Designing a minibinder against a calcium-binding protein from a Betaproteobacteria bacterium

This site asked for several kinds of chemistry at once. The target, a calcium-binding protein from a Betaproteobacteria bacterium, presented a strand with backbone groups available for pairing, exposed hydrophobic side chains, and a stretch rich in arginine and lysine. A binder had to cover the greasy surface without stranding the nearby charges.

Target sequence: MQGLLEEMQQCKSVKACIDFALTDAYGEYEHASAWLTCIETMFGRFDRVRLMGEQVALQGFNLENELTVVVVCRKGKRRACIALDSVEFPDITPIEARWLKAWRKSSRGVA

Starting binder: MSDKDRQAFEFIYDFLGIPPEDLRKVKEFEPDPKGESQLLYEYKDYNIIAYFDKNDNILTVSIMPKSQIVPRPLN

Predicted structure:
């Protein structure tokens, strides 16, 4: 168990998640990088996601244009970058749902 | 149908199973100074952007809800 995941699991509110993620992040590029780190850490256990009702293989996470967290998905020989808000993670826990809500709130310009 | 459209349709079909007739072409973006370009399609509530290198070979696609901000074209 890495210390970062354990600390993220102790955030009890959406505000606590945002405050934790953005500690020492002072600009939009640092905010995006911080969110990528948190999302990778919290959602690294998934090997598939649902997109438009279809399951696709989860390969990882990245930043599109250095600012937007995307999910890197694979199906067959193709890889694509999917907006995080466009995928559904199967059987997420309440803590995981809290972290997605925090990311969504922070990414829509509400800090 | 352009060669870029053909490549995008193949990619999108391979990845999502969406036939070309269900895609609505919204915009062609002019090449940027590095020669890279984009085509924008719409499918239901999603925008699908195909990215091309300077030689017009498809690199990847991005899929996002239509409610997200779409990058501005360079032209």
């Amino acid at each position: 168990m890495q210390g970062l995941l354990e600390e993220m699991q102790q955030c009890k509110s959406v505000k606590a998640c945002i405050d934790f993620a953005l500690t020492d992040a002072y600009g939009e590029y640092e905010h995006a990088s911080a969110w990528l780190t948190c999302i990778e850490t919290m959602f690294g256990r998934f090997d598939r996601v649902r997109l438009m009702g279809e399951q696709v293989a989860l390969q990882g996470f990245n930043l599109e244009n250095e600012l937007t967290v995307v999910v890197v998905c694979r199906k067959g020989k193709r890889r694509a970058c999917i907006a995080l808000d466009s995928v559904e993670f199967p059987d997420i826990t309440p803590i995981e749902a809290r972290w997605l809500k925090a990311w969504r709130k922070s990414s829509r310009g509400v800090a | 149908m352009s060669d870029k459209d053909r490549q995008a349709f193949e990619f999108i079909y391979d990845f999502l199973g969406i036939p070309p007739e269900d895609l609505r072409k919204v915009k062609e973006f002019e090449p940027d100074p590095k020669g890279e370009s984009q085509l924008l399609y719409e499918y239901k509530d999603y925008n699908i952007i195909a990215y091309f290198d300077k030689n017009d070979n498809i690199l990847t696609v991005s899929i996002m809800p239509k409610s997200q901000i779409v990058p501005r074209p360079l032209n």

Every structure and binding outcome described here was predicted by computer, and none was measured.

In the starting model, binder strand 4 paired with target Cys81 and Ala83. On binder helix 1, Phe11 and Asp14 met target Arg78, while Phe15 lay against target Cys73 to Lys75 and Arg78 to Ala80. Binder Leu16, Tyr43 and Tyr46 gathered around target Met52. Each design was built from and compared with the baseline, the best sequence so far, initially the starting binder.

1. V61L left predicted affinity about the same. Like valine, leucine at this strand 4 position made a backbone hydrogen bond to target Cys81, a contact that does not use the side chain. The substitution was not kept.

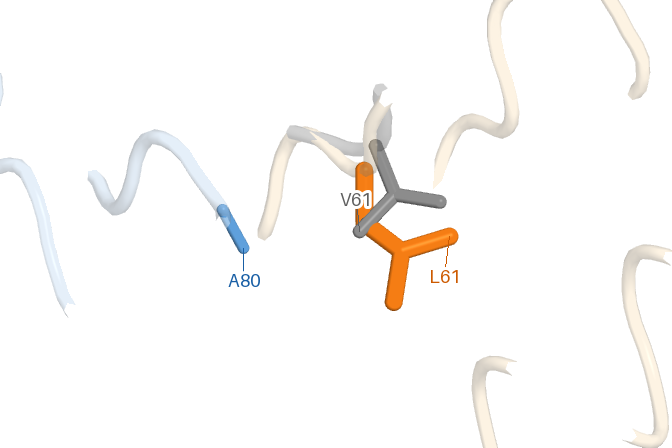
V61L is shown near target Ala80, with the old side chain gray, the new one orange and target residues blue. The close-ups each come from a single predicted structure, whose polar contacts are dashed; some don't hold up in repeat predictions, and the text doesn't count them.

2. F11E/Y51W was strongly disfavored by the calculation. Binder Phe11 had rested against target Arg78, and Tyr51 on strand 3 had hydrogen-bonded to target Glu64. The variant could not be placed reliably, and this design alone could not assign blame to either substitution.

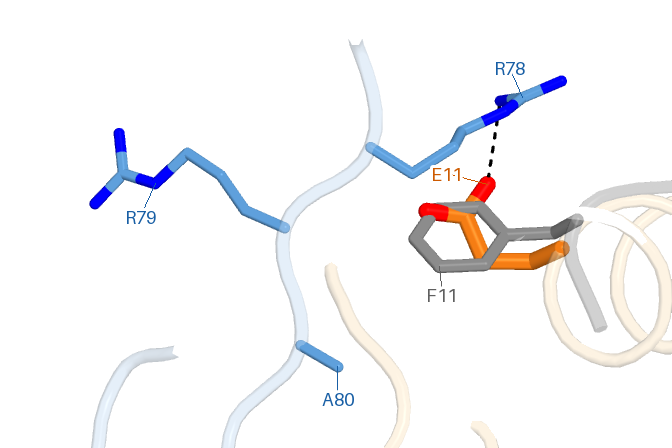
F11E is shown with target Arg78, Arg79 and Ala80.

3. With F15K/P71R, predicted affinity decreased, and no trustworthy binding mode emerged. Binder Phe15 had covered much of the basic stretch, whereas Pro71, in a loop, had only grazed target Asn65. Trading an aromatic ring for a positive charge among other positive charges was a plausible cause, although the paired change left that open.

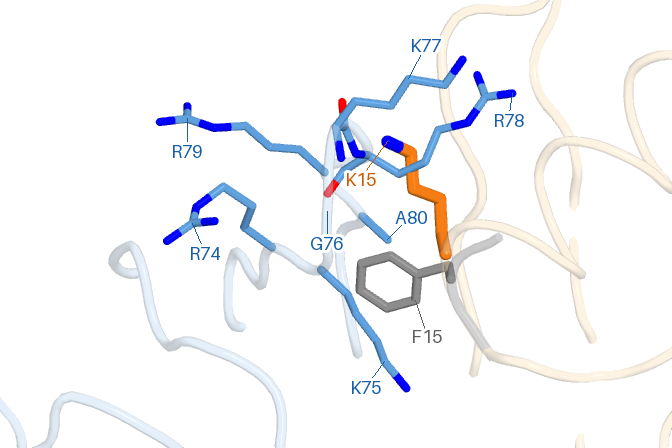
F15K, overlaid on the earlier pose, is shown with target Arg74 through Ala80.

4. D14E/P65T made little difference to predicted affinity. The longer acid on helix 1 kept the salt bridge to target Arg78 but lost the packing against it. On strand 4, threonine replaced proline's packing against target Ser86 with a backbone hydrogen bond.

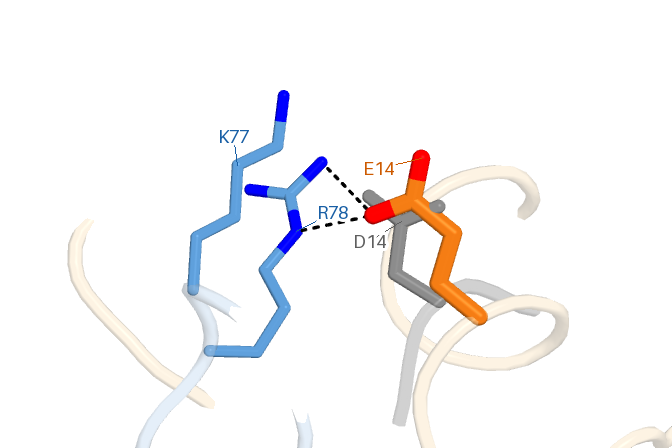
D14E is shown beside target Lys77 and Arg78.

5. The calculation was indifferent to F11V. Valine gave up the ring's contact with target Arg78 and only brushed Ala80. The binder shifted: its Ile18 reached target Met52, its Thr60 met target Val70 and its Glu36 hydrogen-bonded to target Asn65, while its Ile63 left target Ile82. The gains may have offset the losses.

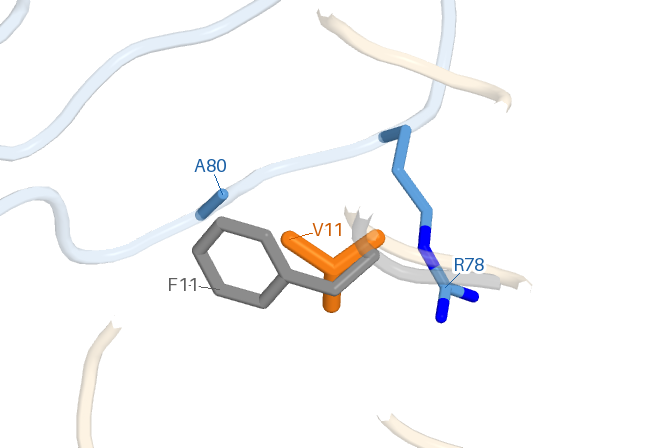
F11V is shown with target Arg78 and Ala80, the old binder overlaid on the new pose.

6. Predicted affinity decreased sharply for F11E/Y46H, leaving no dependable model of the complex. The substitutions altered two aromatic contacts, binder Phe11 against target Arg78 and binder Tyr46, on strand 3, against target Met52. Glu11 was now a suspect, having appeared in two large losses.

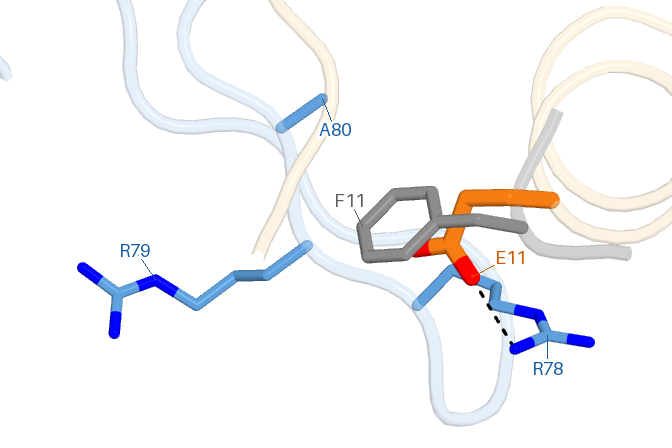
F11E is drawn among target Arg78, Arg79 and Ala80.

7. L16R was neither favored nor disfavored by the calculation. Leucine on helix 1 had contacted target Leu51 and Met52. Arginine hydrogen-bonded to their backbones, still leaned on Met52 and formed a salt bridge with target Glu54. Binder Ile18 also reached Met52, while binder Phe15 lost target Arg79. The new polar bonds may only have repaid the cost of taking arginine out of water.

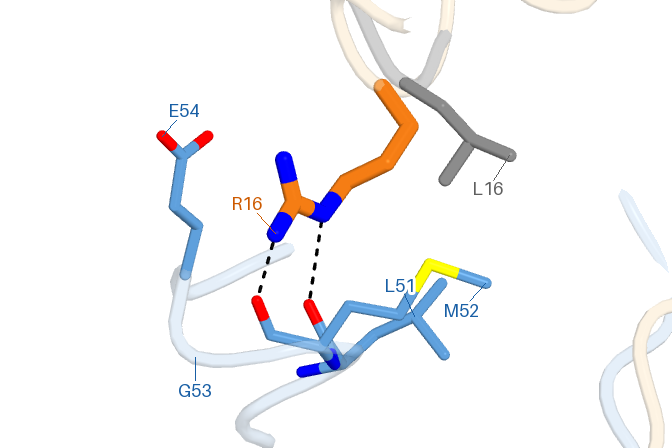
L16R is shown with target Leu51, Met52, Gly53 and Glu54.

8. F11L/Y46G was disfavored by the calculation, and its placement was uncertain. Leucine replaced the ring beside target Arg78, and glycine removed a side chain that had covered target Met52. Since valine had been tolerated at binder position 11, the likelier problem was glycine, which also tends to destabilize strands, but it was not tested alone.

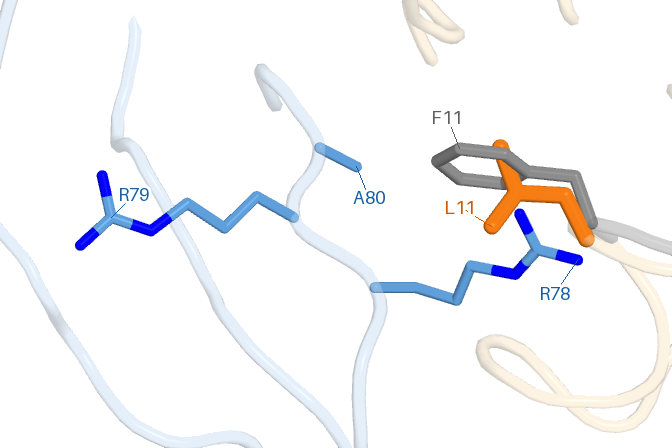
F11L, overlaid on the earlier pose, is shown with target Arg78, Arg79 and Ala80.

9. Predicted affinity held steady with D14S. Serine on helix 1 hydrogen-bonded to target Arg78 in place of aspartate's salt bridge and packing, suggesting that a negative charge was optional here.

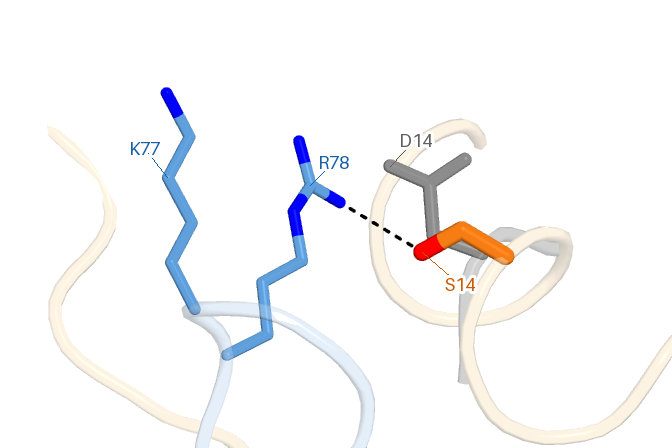
D14S is shown beside target Lys77 and Arg78.

10. L16E/Y46M decreased predicted affinity, and the new contacts could not be read with confidence. Both original binder residues had covered target Met52, with Leu16 also touching target Leu51. A carboxylate may have fitted poorly beside this hydrophobic patch and target Glu54, though losing the tyrosine ring could equally have mattered.

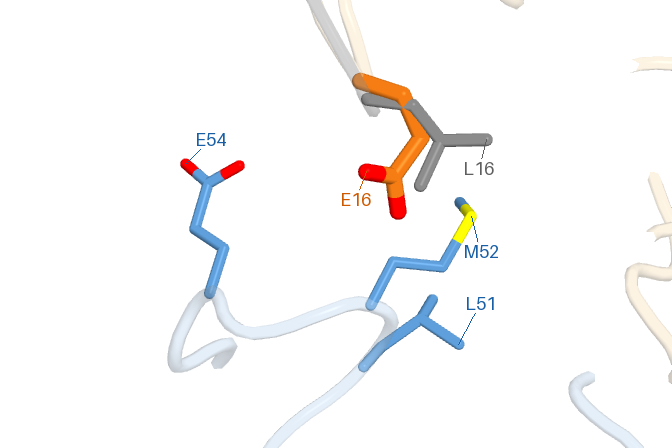
L16E is shown with target Leu51, Met52 and Glu54.

11. S62A had no appreciable effect on predicted affinity. Alanine on strand 4 lost serine's hydrogen bond to target Glu64 and only skimmed target Cys81, so that bond appeared to contribute little.

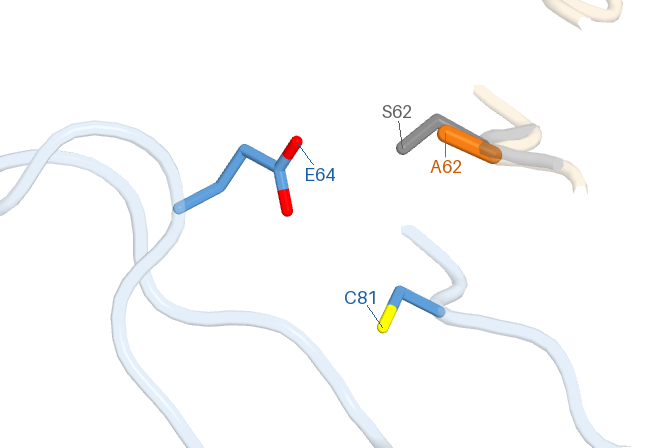
S62A is shown with target Glu64 and Cys81.

12. E10D/F11T came out level with the baseline in the calculation. Either acid at position 10 of helix 1 scarcely reached target Arg78, while Thr11 both rested against it and hydrogen-bonded to it. Further hydrogen bonds appeared from binder Asp14 to target Lys75 and from binder Thr60 and Val61 to target Arg79. The contacts did not explain why no gain followed.

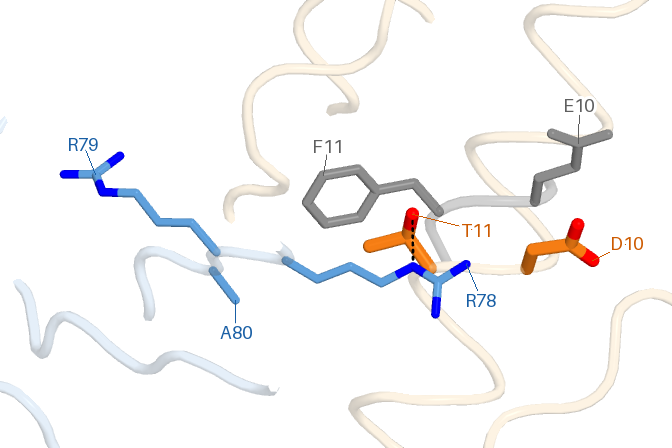
F11T and E10D are shown with target Arg78, Arg79 and Ala80.

13. P71R left predicted affinity essentially unchanged. Proline's glancing contact with target Asn65 disappeared, and the loop arginine found no stable partner. This pointed to F15K as the cause of the decrease in design 3.

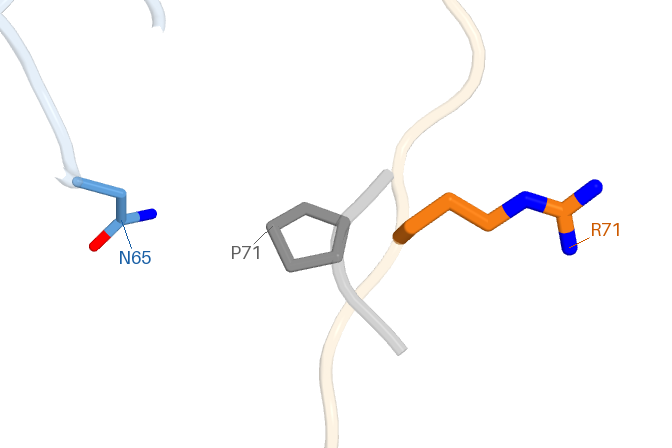
P71R is shown near target Asn65.

14. E10D/F11E brought a large decrease in predicted affinity, with no credible pose to replace the one in which binder Phe11 met target Arg78. It differed from design 12 only by glutamate in place of threonine, which singled out Glu11. An acid might look attractive near arginines, but this position probably required close packing that a well-hydrated carboxylate could not supply.

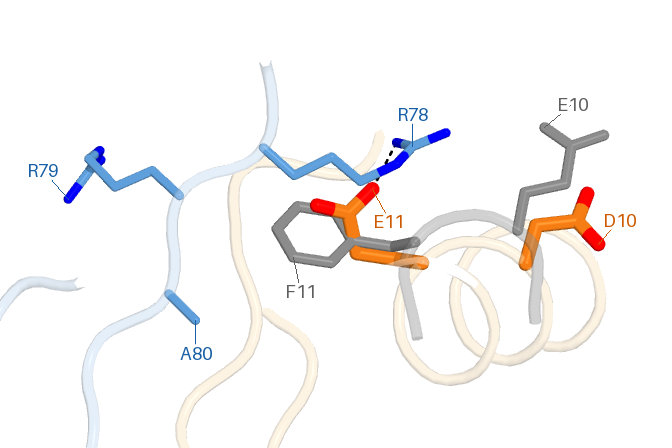
F11E and E10D are shown with target Arg78, Arg79 and Ala80.

15. The calculation disfavored V61P/S62A. On strand 4, Pro61 retained a backbone hydrogen bond to target Cys81, Ala62 lightly touched target Glu64 and Cys81, and Thr60 gained packing against Cys81. Because S62A alone had been neutral, proline was the likely cause. The contacts did not show why, but proline lacks an amide hydrogen and generally suits strands poorly.

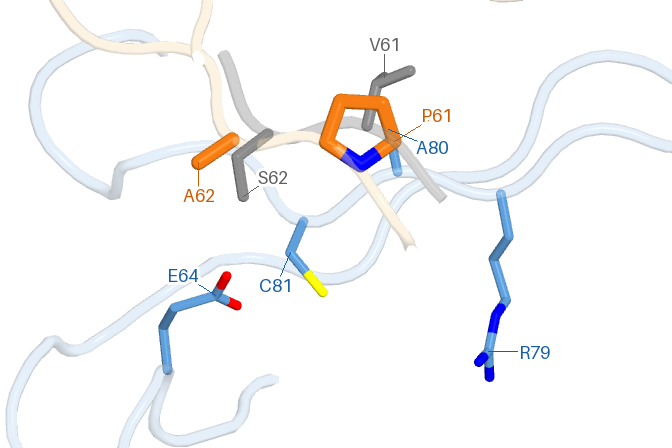
V61P and S62A are shown with target Glu64, Arg79, Ala80 and Cys81.

16. F11Y increased predicted affinity greatly and became the baseline. Tyrosine kept the ring against target Arg78, extended the packing to Arg79 and hydrogen-bonded to the Arg79 backbone. Binder Phe15 also gained target Ile82, and binder Val61 gained target Ala80. The added hydroxyl probably anchored helix 1 while preserving aromatic packing and introducing no charge.

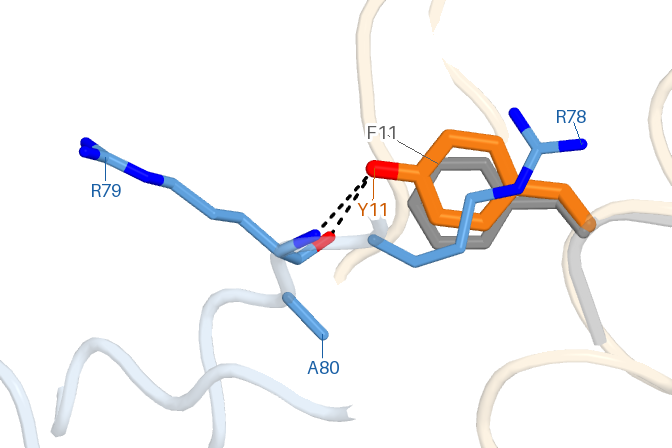
F11Y is shown with target Arg78, Arg79 and Ala80.

17. V61L/Q68Y, added to F11Y, was favored by the calculation and was kept. Binder Gln68, in a loop, had hardly reached target Thr68 and Ala83, whereas tyrosine settled against both. Leu61 kept the backbone bond to target Cys81 but lost the Ala80 contact. Binder Asp14 also lost its packing against target Arg78, and binder Tyr51 its bond to target Glu64. Tyr68 was the likelier source of the gain, although V61L had been tested alone only on the earlier baseline.

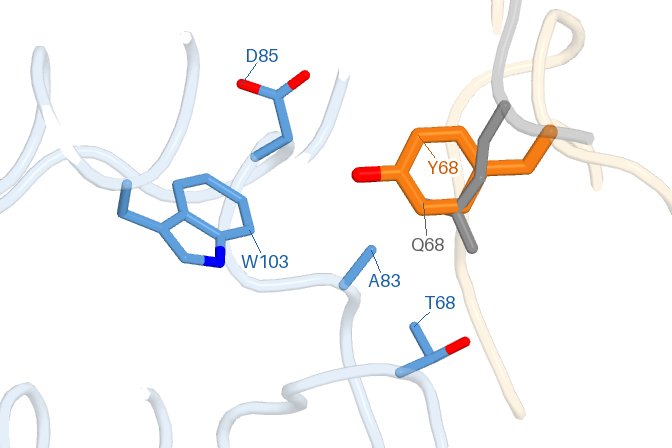
Q68Y is shown with target Thr68, Ala83, Asp85 and Trp103.

The best design was F11Y/V61L/Q68Y, with a confidently modelled interface and a much higher predicted affinity than the starting binder.

Final binder: MSDKDRQAFEYIYDFLGIPPEDLRKVKEFEPDPKGESQLLYEYKDYNIIAYFDKNDNILTLSIMPKSYIVPRPLN

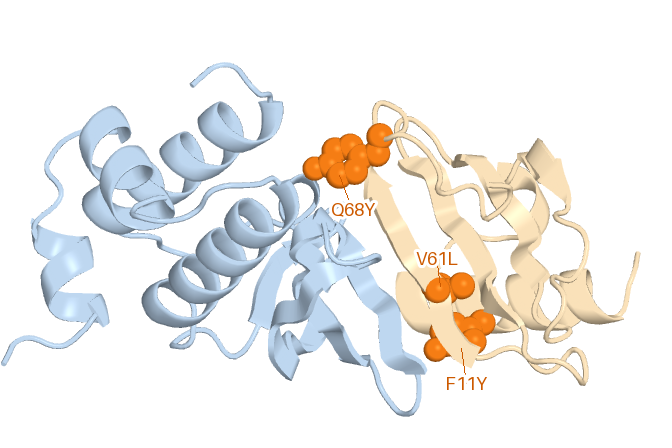
The whole final complex is shown with the target pale blue, the binder pale orange and the side chains that differ from the start as orange spheres.

For this target, the predictions favored a binder strand paired with target Cys81 and Ala83 through positions 61 and 63, supported by aromatic side chains. The clearest preference was tyrosine at binder position 11, covering target Arg78 and Arg79 and bonding to the backbone. The favored designs also kept Phe15 across the basic stretch and Leu16, Tyr43 and Tyr46 around target Met52, and tyrosine at binder position 68 probably added useful packing. Binder positions 14, 62 and 71 were more forgiving, and position 16 accepted arginine.

The calculation argued against glutamate at binder position 11 and, by inference, lysine at 15 and proline at 61. Glutamate at 16 and replacements for Tyr46 appeared only in disfavored pairs, so they remained grounds for caution.